# Fitting a nanobody to YhbY

This site on YhbY, a ribosome assembly RNA-binding protein from a gammaproteobacterium, poses a problem of mixed charge. Its helices are rich in glutamate, one loop is strongly basic, and hydrophobic side chains are scattered among small polar ones. The binder, a 112-residue nanobody, has to accommodate all of these at once.

Target sequence: MHLTGKQKRSLRGMAHDKKPVVSIGSQGLSESVLSEIEIALEHHELIKIKLPAGNKEERSEMLTKACSETLSEPIQLIGRVGVLFRKAKKSKIEFA

Starting nanobody: EVQLVESGGGLVQAGGSLRLSCVASGITVEDSMLAWYRQPPGNERDWVATIRDDETKYADSVKGRFTVSRDNAKNTLYLQMNSLEPEDTATYYCWDVYRRIWGQGTLVTVSS

Every structure and outcome here reflects a computed view of the interface, and none is a laboratory measurement. Numbering is sequential along each chain and follows no antibody scheme.

At the start, the binder's CDR2 lies against target S68, E69 and L71, with binder R52 reaching target E42 and the basic loop. CDR3 rests on the helix carrying target E31, S35 and E38. Each variant is built on, and compared with, the current lead, meaning the best design so far.

## CDR2 and the basic loop

The binder bearing T56I is predicted to stick to the target better than the starting design, and becomes the current lead. Binder T56 only grazes target L71, and isoleucine makes no consistent contact, so the contacts do not explain the gain.

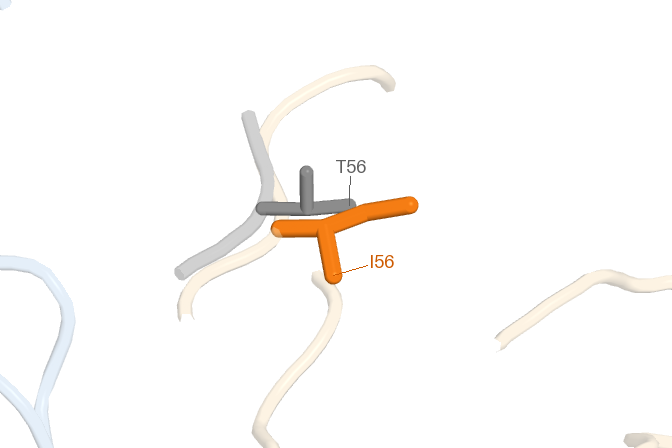
T56I, with the old side chain gray and the new one orange; target residues, blue in the close-ups, are too distant to appear here. Here and below, any dashes link polar atoms that lie close in one sampled model; some don't hold up in repeat predictions, and the text doesn't count them.

R52Y/Y98S reads as a large loss in predicted affinity. In the current lead, binder R52 forms a salt bridge with target E42, lies against R86 despite their like charges, and hydrogen bonds to the K87 backbone. Binder Y98 rests on target E38. The variant cannot be placed reliably. Losing the salt bridge is a plausible cause, but either mutation could contribute.

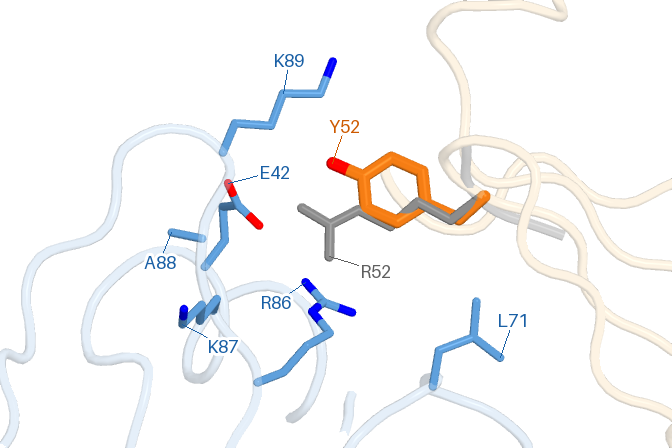
R52Y laid onto the earlier pose, with target E42, L71 and R86 to K89.

The modelled grip of R52F/R100K loosens sharply, and no dependable binding arrangement emerges. Phenylalanine cannot replace the polar contacts of binder R52, while lysine keeps the charge of binder R100, which lies against target S35. Chemistry makes R52F the likelier cause, though the pair does not isolate it.

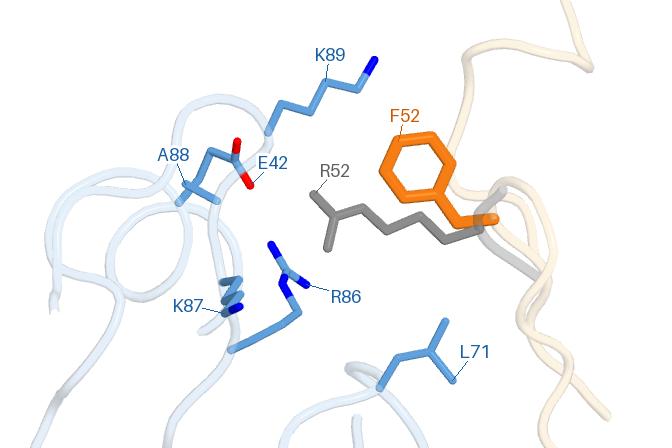
R52F laid onto the earlier pose, with target E42, L71 and R86 to K89.

## The C67 to E73 stretch and the surrounding surface

Predicted binding strength for K57R is higher than for the current lead. Lysine simply rests against target S68 and L71. Arginine keeps both contacts, touches S72, hydrogen bonds to the C67 and S72 backbones, and forms a salt bridge with E73. Its broad guanidinium group probably helps by serving several acceptors at once. The current lead is now T56I/K57R.

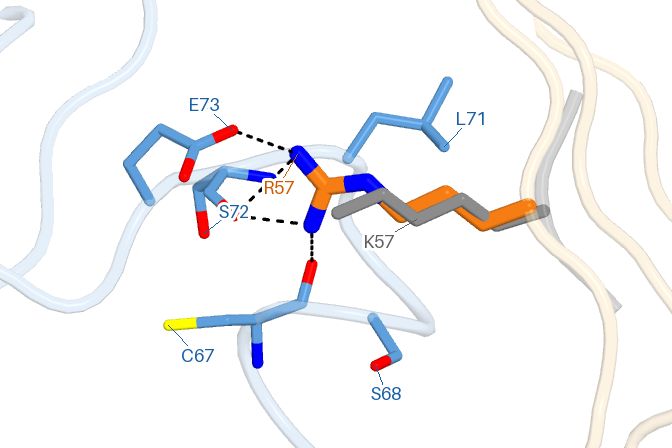
K57R with target C67, S68, L71, S72 and E73.

R57S/Y98N shows poorer predicted binding. Serine trades the arginine network for a hydrogen bond to the target M1 backbone, while binder N98 hydrogen bonds to target E38 but lacks tyrosine's contact with K89. The pose shifts: binder D31 gains a salt bridge with target K89, and binder Y37 loses its hydrogen bond to target E69. The new contacts apparently fail to compensate.

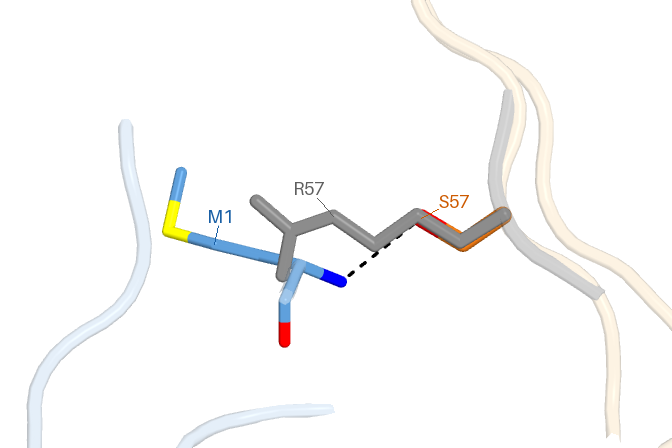
R57S with target M1, the old binder laid onto the new pose.

With D31Y/I51T, the binder is expected to stick about as well as the current lead, which stays. Binder D31 only brushes target K89, and Y31 makes a hydrogen bond to it through the backbone, which needs no particular side chain. Binder residue 51 remains at the fringe of target L71.

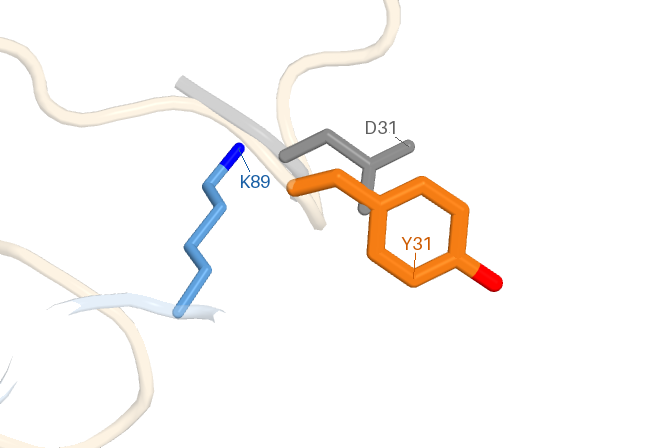
D31Y beside target K89.

For R57F/R100P, the prediction is a large loss in affinity, with no trustworthy pose. Phenylalanine cannot make the polar contacts of binder R57. Proline removes the side chain lying on target S35 and may also distort CDR3. Either could be responsible.

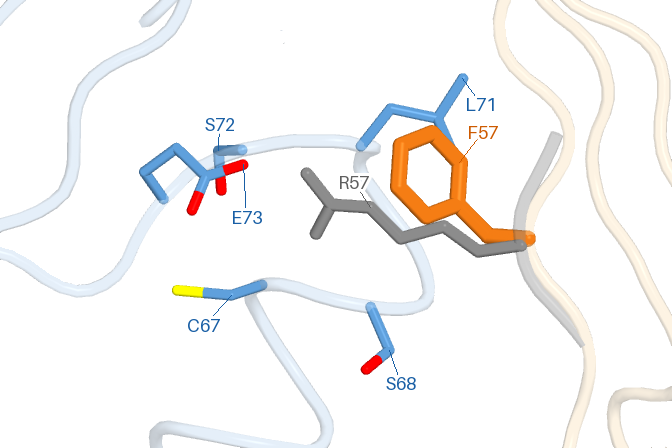
R57F laid onto the earlier pose, with target C67, S68 and L71 to E73.

The computed grip of V97T neither tightens nor loosens, and valine is retained. The two similarly shaped side chains both lie against target E38, and the added hydroxyl finds no hydrogen bond to the target.

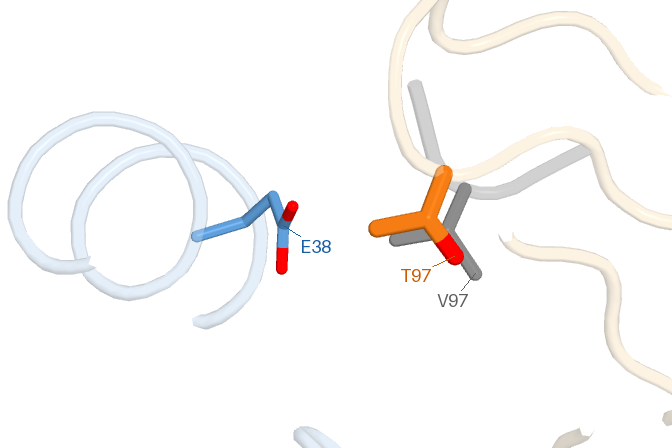
V97T beside target E38.

Modelled binding strength for R57A is lower than for the current lead. Alanine touches only target S68, giving up the backbone hydrogen bonds, the E73 salt bridge and the packing on L71 and S72. This single mutation supports the value of arginine's reach and polar tip.

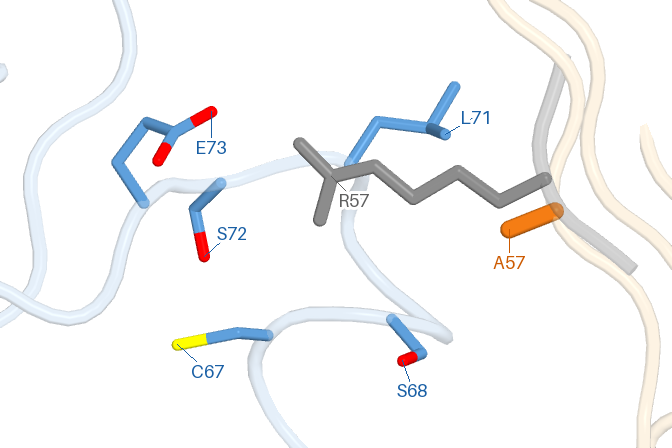
R57A with target C67, S68 and L71 to E73.

## CDR3 on the acidic helix, CDR2 around L71

R100A shows much poorer predicted binding, and its placement becomes uncertain. Binder R100 only leans on target S35, which hardly explains so large an effect. Its positive charge may complement the acidic helix, or its long side chain may support the shape of CDR3.

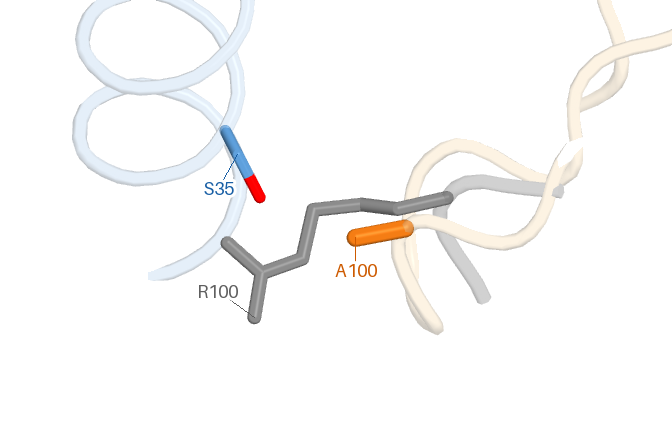
R100A laid onto the earlier pose, with target S35.

The binder bearing E55R/R57F is predicted to stick less well than the current lead. Binder E55 hydrogen bonds to the target M1 backbone and touches L71, but sits near the like-charged E73. The variant adopts a different pose, in which binder R55 pairs with target E69 and binder F57 lies on target L34 and E38. Any benefit of reversing the charge cannot be separated from the loss of R57.

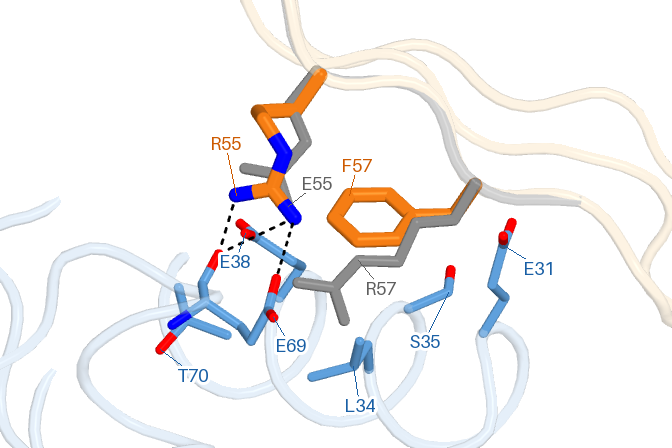
E55R/R57F with target E31, L34, S35, E38, E69 and T70, the old binder laid onto the new pose.

T50S/Y98L reads as a large gain in predicted affinity, and both mutations join the current lead. Serine preserves threonine's hydrogen bond to the target E69 backbone and its contact with L71. Leucine exchanges tyrosine's contacts with target E38 and K89 for packing on I39 and a backbone hydrogen bond to S35. Binder W95 and V97 now reach target L34, and binder R100 reaches target S32. CDR3 seems to settle closer to the helix, although neither mutation can take sole credit.

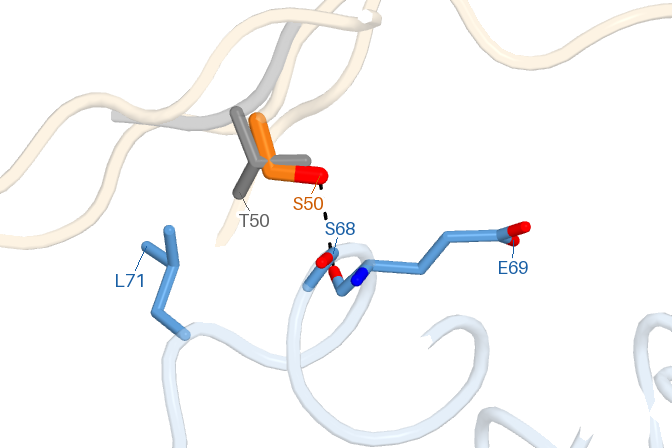
T50S with target S68, E69 and L71.

The modelled grip is essentially unchanged with E55S, which is not carried forward. Serine scarcely reaches target M1 and L71, but it also removes the negative charge near target E73. Lost contact and relieved repulsion may cancel.

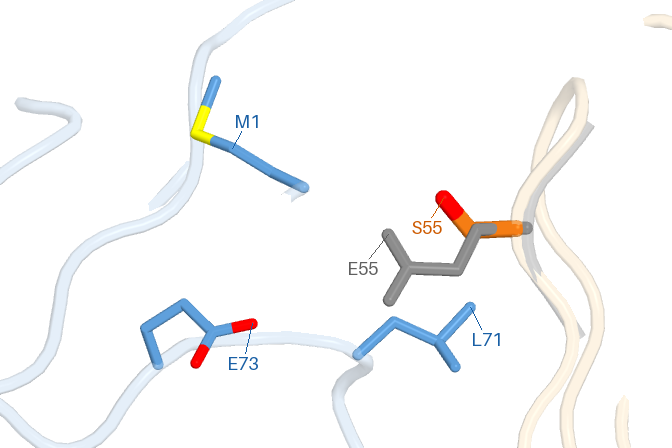
E55S with target M1, L71 and E73.

Computed binding strength for L98A/R100K is higher, making this the current lead. Alanine gives up target I39 but keeps the backbone hydrogen bond to S35. Lysine retains only S35 of arginine's contacts with target E31, S32 and S35. Meanwhile, binder V97 gains its own backbone hydrogen bond to S35, so close backbone approach may matter more here than side-chain packing. The tolerance of K100 also points toward R52F as the cause of that earlier loss, though the background differs.

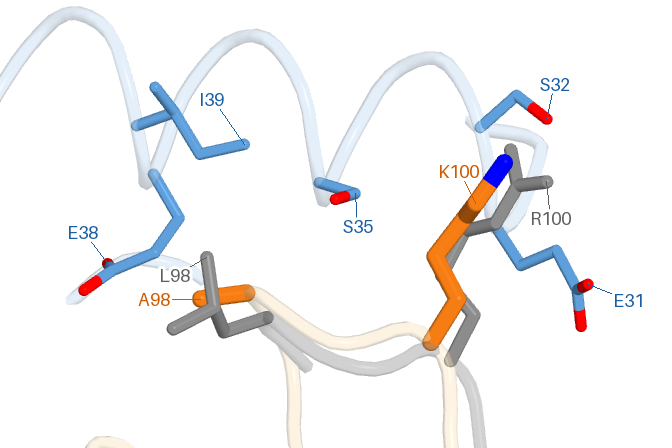
L98A/R100K with target E31, S32, S35, E38 and I39.

## CDR1 and CDR2 over E69 and L71

M33S shows unchanged predicted binding, so methionine stays. It spans target E38, T70 and L71, whereas serine hydrogen bonds to E38. The polar contact appears to make up for the lost packing.

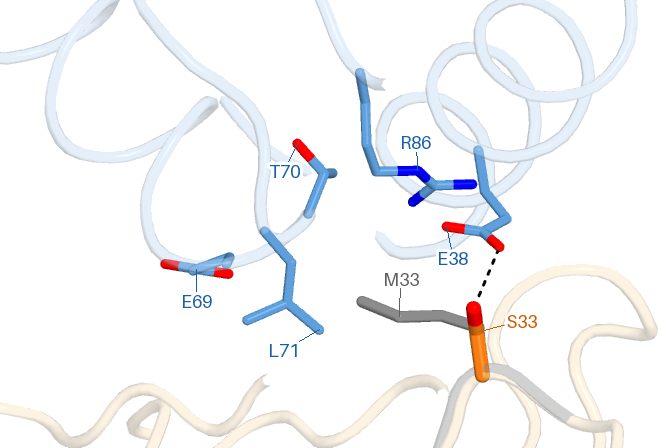
M33S with target E38, E69, T70, L71 and R86.

Bearing I51F/R57V, the binder is expected to stick far less well than the current lead. Binder residue 51 still only skims target L71. Valine touches target S68 and L71 but cannot make arginine's bonds to C67, S72 and E73, and binder E55 slips off L71. The loss fits the other R57 replacements, though the bulk of F51 may add to it.

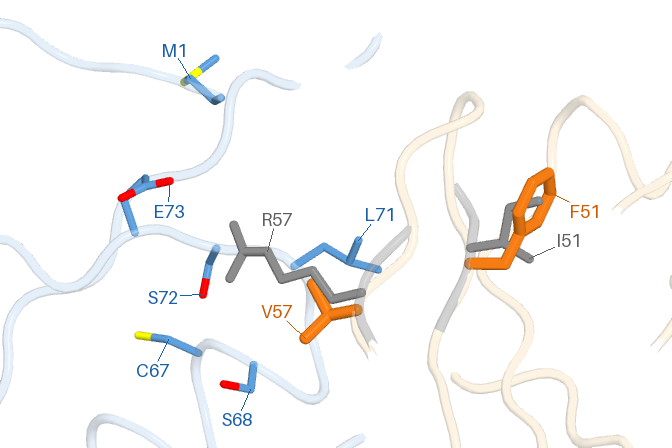
I51F/R57V with target M1, C67, S68 and L71 to E73.

The reading for R52I/I56W is a large drop in predicted affinity, without a reliable pose. Isoleucine cannot reproduce the bonds from binder R52 to target E42 and K87, and tryptophan adds bulk at a position that hardly meets target L71. Every variant replacing R52 fares badly, but each carries a second mutation.

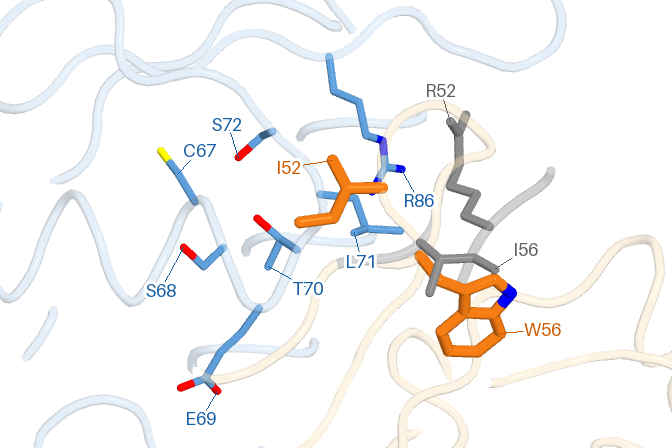
R52I/I56W laid onto the earlier pose, with target C67 to S72 and R86.

The predicted grip of S50I/A98N loosens greatly. Isoleucine contacts target E69 and L71 but has no hydroxyl for the E69 backbone. Binder N98 keeps the backbone bond to target S35 and adds contact with E38, yet binder V97 loses its bond to S35. The salt bridge from binder D53 to target K89 also goes. Larger side chains at either position may hold the loops away from the surface.

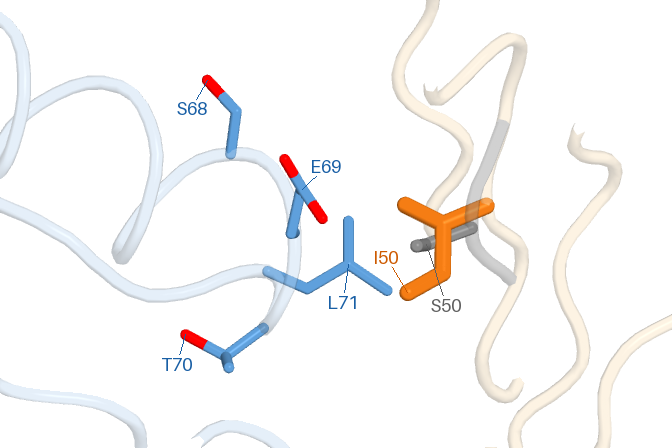
S50I with target S68 to L71.

Expected binding strength for S50V is lower than for the current lead. Valine keeps the contact with target L71 but loses the hydrogen bond to the E69 backbone, and binder D53 again parts from target K89. Similarly sized threonine makes that hydrogen bond, so the missing hydroxyl is the likely cause.

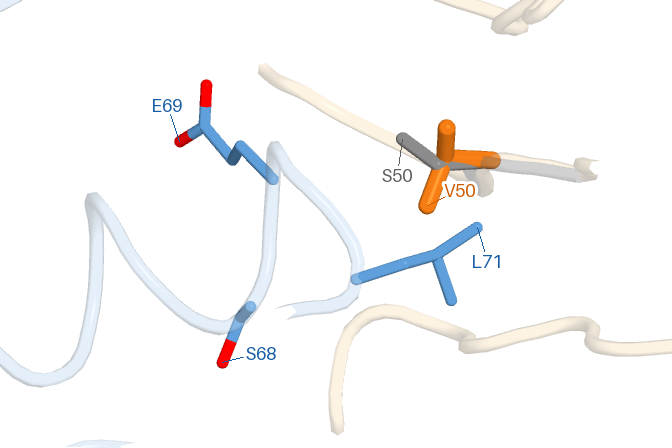
S50V with target S68, E69 and L71.

## The whole interface

The best design is T50S/T56I/K57R/Y98A/R100K. It is predicted to bind far better than the starting nanobody, with a confidently modelled interface.

Final sequence: EVQLVESGGGLVQAGGSLRLSCVASGITVEDSMLAWYRQPPGNERDWVASIRDDEIRYADSVKGRFTVSRDNAKNTLYLQMNSLEPEDTATYYCWDVARKIWGQGTLVTVSS

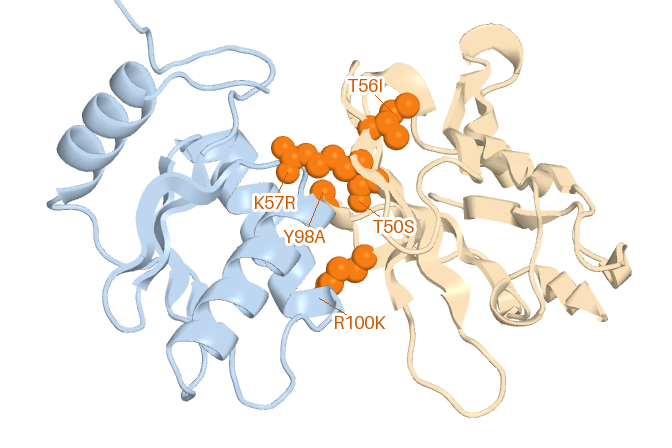
The final complex, with the target pale blue, the binder pale orange and the mutated side chains as orange spheres.

In CDR2, the predictions favor side chains that bond to the target's exposed backbone. Binder R57 has the clearest support, joining the target C67 and S72 backbones while pairing with E73. Binder R52 similarly links target E42 and the K87 backbone, though its evidence comes from paired mutations. Binder position 50 suits a small hydroxyl-bearing residue, and isoleucine is preferred to threonine at 56 for reasons the contacts leave open.

In CDR3, the predictions favor a small residue at 98 together with a long, positive one at 100, with the backbones of 97 and 98 bonding to target S35. Binder Y37 and W47 on target E69, and binder W95 and W102 on target E31, complete the interface but are untested. Binder positions 31, 33, 55 and 97 tolerate at least one alternative. The changes to avoid are uncharged replacements for R52 or R57, purely hydrophobic side chains at 50, and alanine or probably proline at 100.